# Nanobody variants against a bacterial acylphosphatase

Target, a bacterial acylphosphatase: MNQRARIIVKGIVQGVYFRDSTRRKAVDLHVTGIVRNRPDGTVEIVCEGPEEAIKGLIEWCGHGPRGAFVEGLEITWGTCTAEFRDFRIVY

Starting binder, a 124-residue nanobody (VHH): EVQLVESGGGVVQPGGSLRLSCAASGFTGPILFSYWYRQAAGIERELIASIGLDGVTWYADSVKGRFTISRDNSENTMYLQMNSLRAEDTGLYYCVKRIPTGSSGNHYIYEIHWGQGTLVTVSS

This is the structural model for those sequences.
């Protein structure tokens, strides 16, 4: 059963290829959604997929790519809307 | 106030074993991820083991097969069993956790916290 999560990644997370790395991991996990930089310096992910796949993406977000330093994670779970066909970077 | 207190470090001969513990307090709710990091002199901190909320573990190649991360059912105490220790395992070992700092319904906030470290010395 597919779930939905909104993940806010806080720390040194912009300008370190976080978004591209997230998209690659999401594709590997078969998770759909979006990732974007926010003006407050955080990275926002909205994703849908099996709960286990979303948890795998959250685990990866805790590490991030080289050069990232993840200080905090904010996770909001919700009902899957099936609105995404793929995983994209949004600007 | 969140506190992470490591213990179990010490001096051991190559091939020996140590068990590190990390007691966690000062928060309410389940821990998202727990980690062991280590730092040798003059080197950046290295993530060596992790355990997630579901109990899924990960190990760095340098320690895989020799080290085991575990926790009790309350998730208030985490352990690192270190076997077949080598000189290159010498370093300061940190307990690191993503601690819940707030929750409301389906909304969860986690922040990273570091312990003070416990020293492991492997010497002949």
């Amino acid at each position: 059963m597919n779930q939905r999560a909104r993940i806010i990644v806080k720390g040194i997370v912009q300008g370190v290829y976080f978004r591209d790395s997230t998209r690659r991991k999401a594709v590997d996990l078969h998770v759909t959604g979006i990732v974007r930089n926010r003006p407050d310096g955080t990275v926002e992910i909205v994703c849908e997929g099996p709960e286990e796949a979303i948890k795998g993406l959250i685990e990866w977000c805790g590490h991030g790519p080289r050069g990232a330093f993840v200080e905090g994670l904010e996770i909001t779970w919700g009902t899957c809307t099936a609105e995404f066909r793929d995983f994209r970077i949004v600007y | 106030e969140v506190q992470l207190v490591e213990s179990g470090g010490g001096v051991v001969q190559p091939g020996g074993s140590l068990r590190l513990s990390c007691a966690a307090s000062g928060f309410t709710g389940p821990i998202l991820f727990s980690y062991w990091y280590r730092q040798a002199a003059g080197i950046e901190r290295e993530l060596i083991a992790s355990i997630g909320l579901d109990g899924v573990t990960w190990y760095a190649d340098s320690v895989k097969g020799r080290f085991t991360i575990s926790r009790d059912n309350s998730e208030n105490t985490m352990y690192l069993q270190m076997n077949s220790l080598r000189a290159e395992d010498t370093g300061l070992y940190y307990c690191v956790k993503r601690i819940p700092t707030g929750s409301s319904g389906n909304h969860y906030i986690y922040e990273i916290h570091w312990g003070q470290g416990t020293l492991v010395t492997v010497s002949s």

The site combined a target helix, carrying Lys55, Ile58, Glu59 and Gly62, with a neighbouring target strand that included Val70 to Trp77. In the starting design, CDR3 paired with the strand through backbone hydrogen bonds, while Phe33 in CDR1 and Asp54 in CDR2 met the helix. Below, residues belong to the binder unless marked as the target's, and numbering is sequential along each chain, with no antibody scheme applied.

All structures and binding outcomes here were predicted from modelled complexes, and none was measured. Each step made one or more swaps in the parent sequence, meaning the best design up to that point.

## CDR3 and the target strand

Step 1, Asn106Leu/Tyr108Asp, probably left the binder holding the target less tightly. In the parent sequence, Asn106 had paired with the backbone of target Trp77 and Tyr108 with that of target Ile75, and both had rested against the tryptophan. The variant could not be placed reliably, so its contacts offered no explanation, although losing an aromatic neighbour for target Trp77 was a plausible cost.

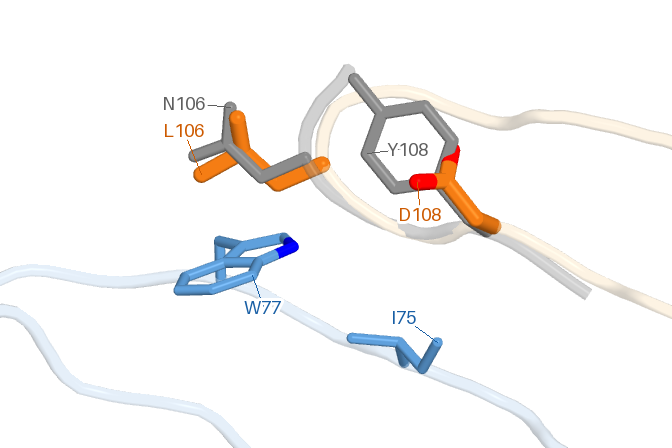
Asn106Leu/Tyr108Asp beside target Ile75 and Trp77, with old side chains in gray, new ones in orange and target residues in blue. Here and below, any dashes link polar atoms that lie close in one sampled model; a bond that most other predictions lack is treated as absent in the text.

In step 2, the Ser50Asn/Tyr108Thr/Ile109Lys variant was, by the model's reckoning, a weaker binder than the parent sequence. Ser50 had only grazed target Glu59, whereas Tyr108 and Ile109 had lain against target Trp77 and Glu74. The new binding geometry was uncertain, and the loss could not be assigned to one swap.

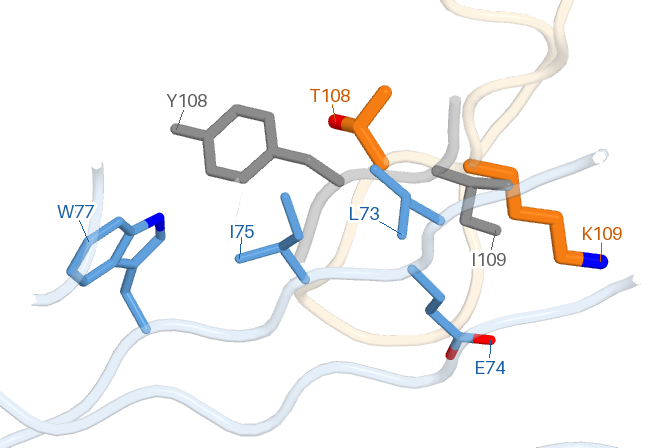
Tyr108Thr/Ile109Lys laid onto the earlier design's pose, with target Leu73, Glu74, Ile75 and Trp77.

Step 3 made Arg98Lys alone, and the predicted result was a loss of binding. Arg98 had bridged helix and strand, hydrogen bonding to the backbone of target Gly62 and Val70. Lysine gave no dependable model of the complex. Positive charge alone was evidently not enough here, perhaps because the shorter side chain lacks arginine's spread of hydrogen-bond donors.

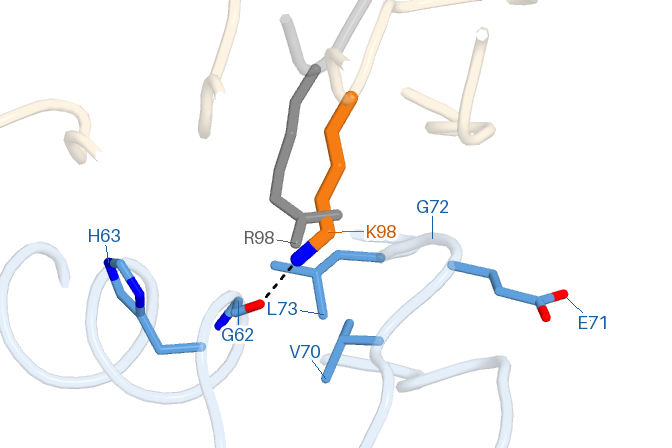
Arg98Lys among target Gly62, His63 and Val70 to Leu73.

Carrying only Ile109Lys, the binder of step 4 was probably weaker than the parent sequence. Ile109 had sat against target Glu74, where a lysine could in principle form a salt bridge, but the variant found no clear orientation on the target. A compact, uncharged side chain may have suited this paired strand better. The starting design remained the parent sequence.

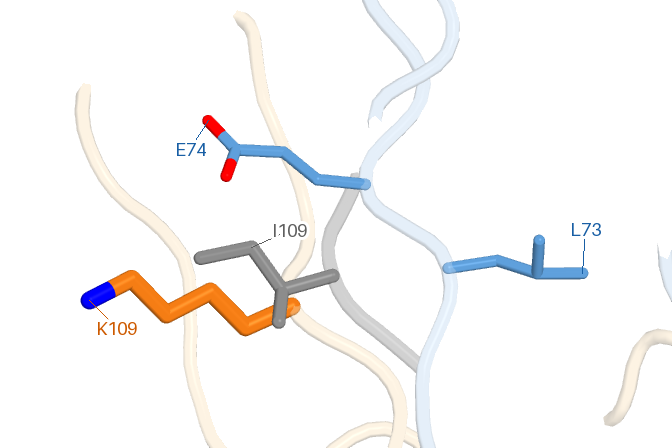
Ile109Lys superimposed on the earlier design's pose, next to target Leu73 and Glu74.

Step 5, Arg98Met/Glu111Lys, was predicted to leave the binder holding the target far more tightly, and the variant became the parent sequence. Met98 gave up arginine's hydrogen bonds and settled against target Gly72, while Tyr35 gained contact with target Gly62. Position 111 only brushed target Glu71 and Gly72, before and after. Methionine may have fitted the largely nonpolar junction of helix and strand better, and lysine may have relieved repulsion from target Glu71. Neither swap was tried alone, so the credit could not be divided.

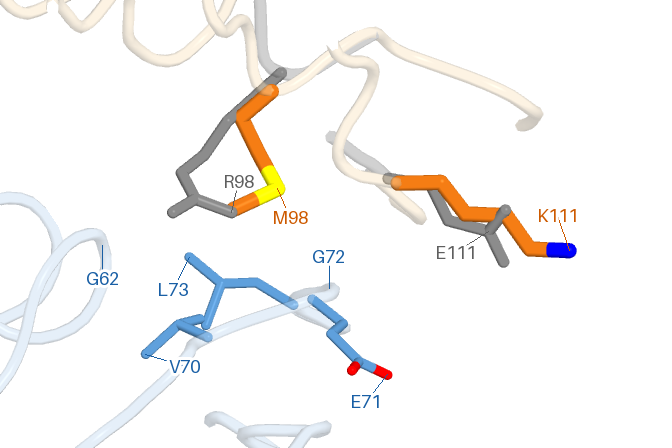
Arg98Met/Glu111Lys with target Gly62 and Val70 to Leu73.

The model rated step 6, Gly52Ala/His107Tyr/Ile109Thr, about as good a binder as the parent sequence, which was retained. Position 52 made no lasting contact in either form. Tyr107 traded histidine's hydrogen bond to target Thr76 for one to target Glu74, and Thr109 leaned on that glutamate as isoleucine had. The exchange appeared roughly even, with threonine preserving the branched shape that strands favor.

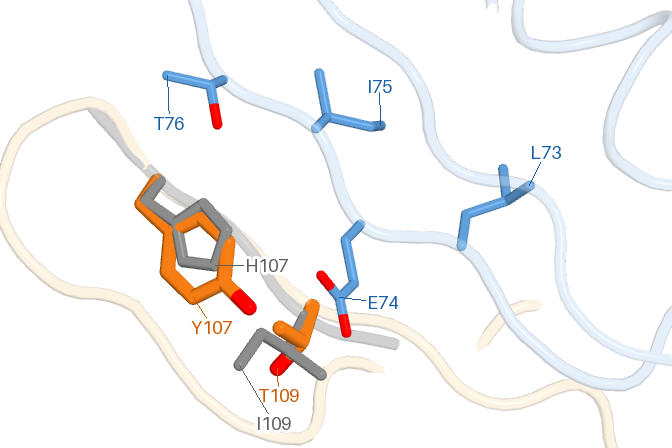
His107Tyr/Ile109Thr along target Leu73 to Thr76.

With Tyr108Leu/Ile109Leu/Ile112Leu in step 7, the expected result was essentially no change in binding, and the swaps were not kept. The backbone bonds to target Ile75 and Glu71 survived, as did the contact of position 109 with target Glu74. Leu108 lost touch with target Trp77, and Leu47 with target His63. In return, Leu112 reached target Phe69 and His107 hydrogen bonded to target Glu74. Pairing through main-chain atoms may explain why the strand tolerated these leucines.

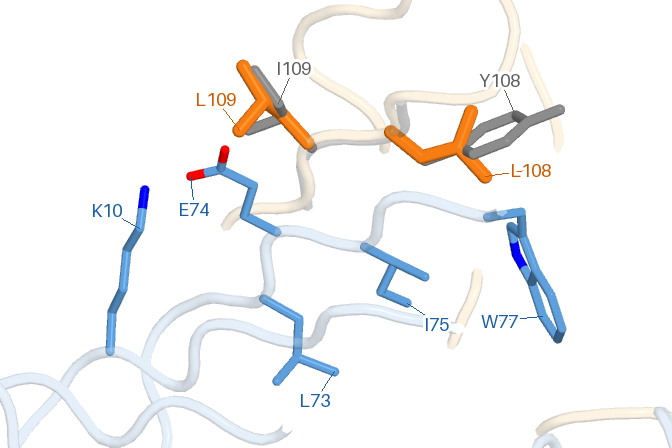
Tyr108Leu/Ile109Leu near target Lys10, Leu73, Glu74, Ile75 and Trp77.

## CDR1, CDR2 and the target helix

Carrying Trp58Leu, the step 8 variant probably bound no differently from the parent sequence, which stayed in place. Tryptophan had skimmed target His63, and leucine skimmed target Glu59. Neither hydrophobic side chain engaged the helix firmly, suggesting that the large ring had contributed little.

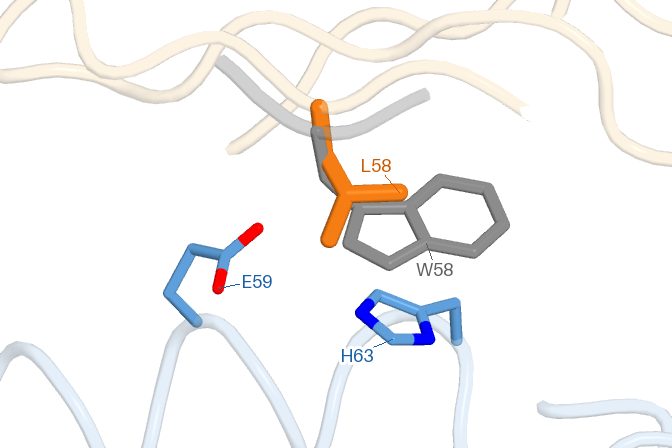
Trp58Leu facing target Glu59 and His63.

Step 9, Tyr35Gln/Met98Leu, loosened predicted binding and was set aside. Tyr35 had covered target Gly62 and hydrogen bonded to its backbone, while Gln35 made only glancing contact with target His63. Position 98 shifted from target Gly72 to target Leu73, and Leu32 replaced Phe33 against target Ile58. Glycine leaves a shallow patch on a helix that a ring can cover, so losing the tyrosine was a reasonable suspect, though Leu98 could also have contributed.

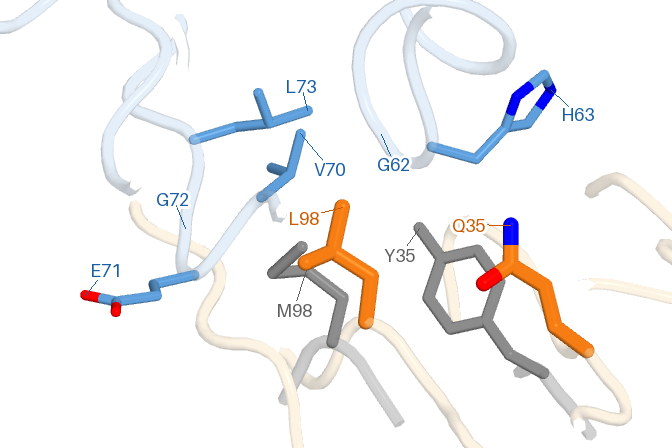
Tyr35Gln/Met98Leu with target Gly62, His63 and Val70 to Leu73.

In step 10, Phe33Thr/Leu53Asp/Asp54Arg gave a stronger binder by the model's reckoning, and it became the parent sequence. Asp54 had by now been only loosely near target Lys55, whereas Arg54 formed salt bridges with target Glu52 and Glu59. Thr33 surrendered phenylalanine's packing against target Ile58, Glu59 and Gly62, although Leu32 picked up the isoleucine. Asp53 just reached target Glu59, where leucine had made no stable contact. A better charge match to the acidic helix was a likely reason, but the swaps were not separated.

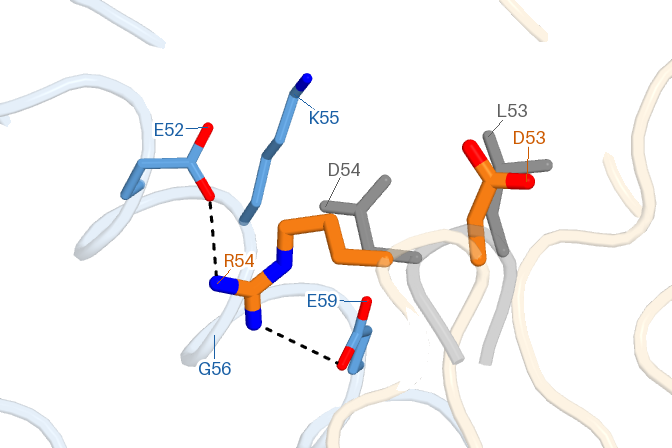
Leu53Asp/Asp54Arg opposite target Glu52, Lys55, Gly56 and Glu59.

Step 11 introduced Arg54Gly/His107Arg/Lys111Arg, with no appreciable change in computed binding, so the parent sequence stood. Gly54 lost the salt bridges to the helix, but new ones joined Asp53 to target Lys55 and Arg107 to target Glu74, the latter replacing a hydrogen bond to target Thr76. Ile112 gained target Val70, Met98 lost target Gly62, and position 111 stayed peripheral. The new charge pairs may have offset the loss of Arg54.

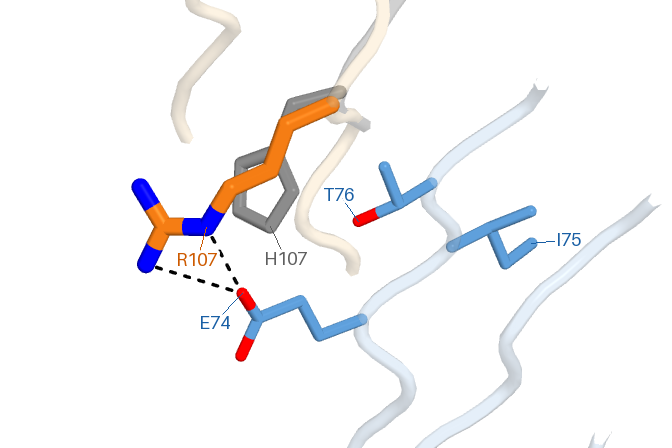
His107Arg beside target Glu74, Ile75 and Thr76.

Carrying Trp58Arg, the binder of step 12 was predicted to be stronger than the parent sequence and replaced it. The tryptophan had no persistent contact in this background, while arginine lay along target Glu59 and formed a salt bridge with it. Ser50 also closed against that glutamate, and framework Glu44 paired with target Arg66. Leu32, Tyr35 and Met98 lost packing against target Ile58, His63 and Gly62, respectively. This gain belonged to a single swap, and since leucine had been neutral here earlier, the positive charge was its likely source.

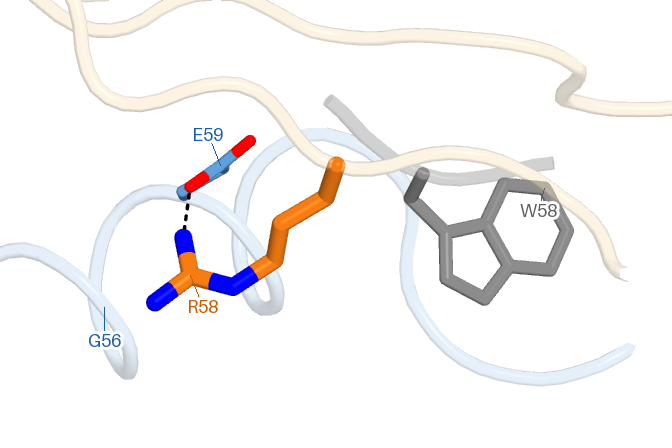
Trp58Arg next to target Gly56 and Glu59.

## Contacts across helix and strand

Step 13, Leu32Lys/Asp53Glu/Asn106Thr, was predicted to leave the binder holding the target far less tightly and was dropped. Glu53 kept the salt bridge to target Lys55, and Thr106 kept the pairing with target Trp77. Leu32 had lightly touched target Ile58 and Ile75, whereas Lys32 sat near target Ile58 and Lys55, possibly an awkward place for a positive charge. Glu44 parted from target Arg66 and Ser50 eased off target Glu59, while Tyr35 and Arg54 gained some helix packing. These shifts did not fully explain so large a loss.

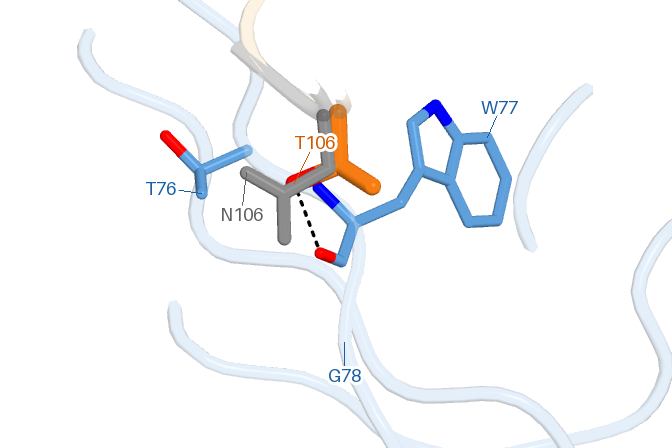
Asn106Thr with target Thr76, Trp77 and Gly78.

The model judged step 14, Tyr108Arg/Ile109Thr/Tyr110Leu, a far weaker binder than the parent sequence. Backbone pairing with target Ile75 and Leu73 persisted, and Leu110 nestled against both. However, Arg108 lost the packing against target Trp77, and Thr109 scarcely met the strand. Farther off, Arg54 lost a salt bridge it now made with target Glu51, and Glu44 and Ser50 lost packing. Since Leu108 and Thr109 had appeared in neutral variants, the cost may have come from a charge at 108, the missing ring at 110, or the combination.

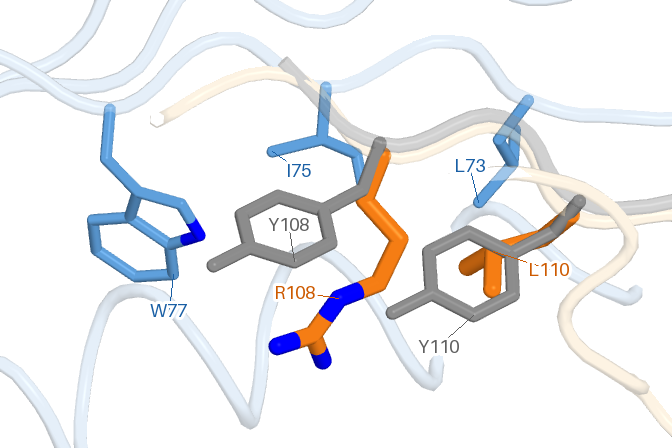
Tyr108Arg/Tyr110Leu against target Leu73, Ile75 and Trp77.

When the binder took on Asp53Glu/His107Tyr/Lys111Arg in step 15, the computed result was a loss of binding. Glu53 still paired with target Lys55 and Arg111 remained marginal, while Tyr107 kept the hydrogen bond to target Glu74 but not the one to target Thr76. Ser50 let go of target Glu59 and Glu44 lost packing against target Arg66, despite new helix contacts from Leu32, Arg54 and Met98. Both variants containing Glu53 had fared worse, which hinted that its extra length was unhelpful without proving it.

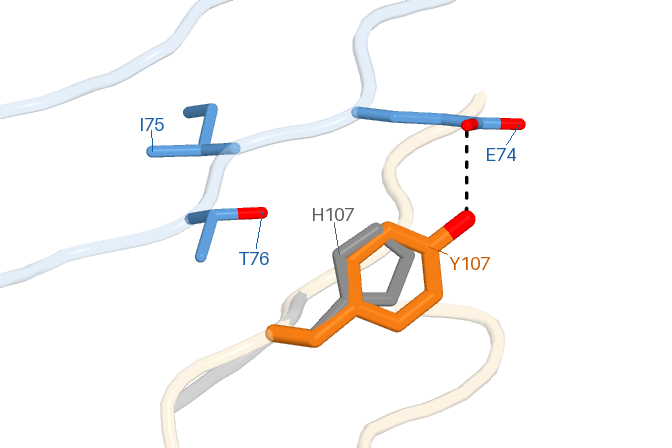
His107Tyr alongside target Glu74, Ile75 and Thr76.

With Leu32Thr/Arg54Lys/Lys111Phe, the step 16 binder was probably weaker than the parent sequence. Arg54 had bridged to target Glu51 despite the like charge of target Lys55 nearby, whereas Lys54 merely grazed target Glu52 and Lys55. Thr32 made no regular contact, and Phe111 stayed at the margin. Glu44, Ser50 and Arg58 lost packing, while Tyr35 gained target His63. Lysine may have lacked the reach for the salt bridge, though the accompanying swaps left this uncertain.

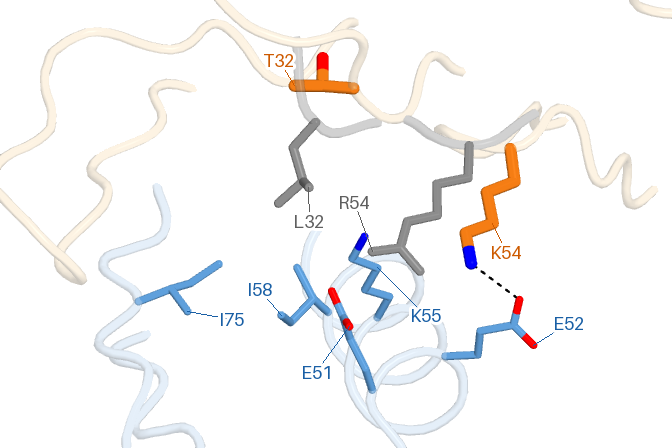
Leu32Thr/Arg54Lys near target Glu51, Glu52, Lys55, Ile58 and Ile75.

Step 17, Thr33Tyr/Tyr35Pro/Arg58His, left modelled binding far looser. Pro35 and His58 both fell out of contact, removing tyrosine's hold on the helix and arginine's salt bridge to target Glu59. Position 33 moved from that glutamate to target Gly62 and His63. Ser50 and Asp53 lost their partners too, and new packing by Leu32 and Arg54 evidently did not compensate. Proline, which lacks a backbone NH, may also have disturbed the nanobody's own strand.

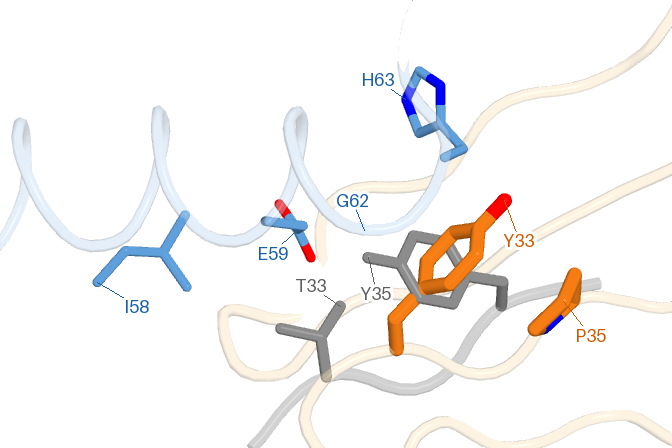
Thr33Tyr/Tyr35Pro facing target Ile58, Glu59, Gly62 and His63.

## The interface as a whole

The best design was the step 12 variant, predicted to bind far better than the start and with a confidently modelled interface. It carried Phe33Thr/Leu53Asp/Asp54Arg/Trp58Arg/Arg98Met/Glu111Lys.

Its sequence: EVQLVESGGGVVQPGGSLRLSCAASGFTGPILTSYWYRQAAGIERELIASIGDRGVTRYADSVKGRFTISRDNSENTMYLQMNSLRAEDTGLYYCVKMIPTGSSGNHYIYKIHWGQGTLVTVSS

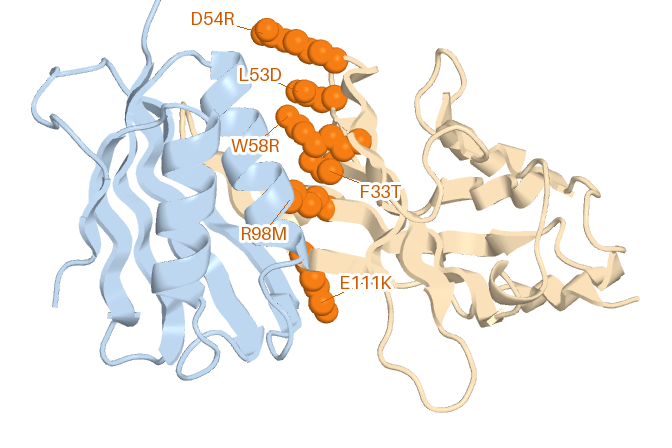
The whole final complex, with the target in pale blue, the binder in pale orange and side chains that differ from the start as orange spheres.

Along the strand, the predictions favored backbone pairing from binder positions 106, 108, 110 and 112 to target Trp77, Ile75, Leu73 and Glu71. Suitable side chains were aromatic or aliphatic at 108, tyrosine at 110, aliphatic at 112 and uncharged at 109, with a hydrogen-bond donor at 107 for target Glu74. Between strand and helix, they favored Met98, which ended against target Ile58 and Leu73, together with a basic residue at 111.

Along the helix, they favored matched charges: most clearly Arg58 for target Glu59, with Arg54 for target Glu51 and Asp53 for target Lys55. Thr33, Tyr35 and Ser50 gathered around target Glu59, while framework Leu47 and Glu44 met target His63 and the nearby loop's Arg66.

Single swaps argued against lysine at 98 or 109. Combined swaps argued, less specifically, against a charge at 32 or 108, glutamate at 53, lysine at 54, and giving up the tyrosine at 35 or 110.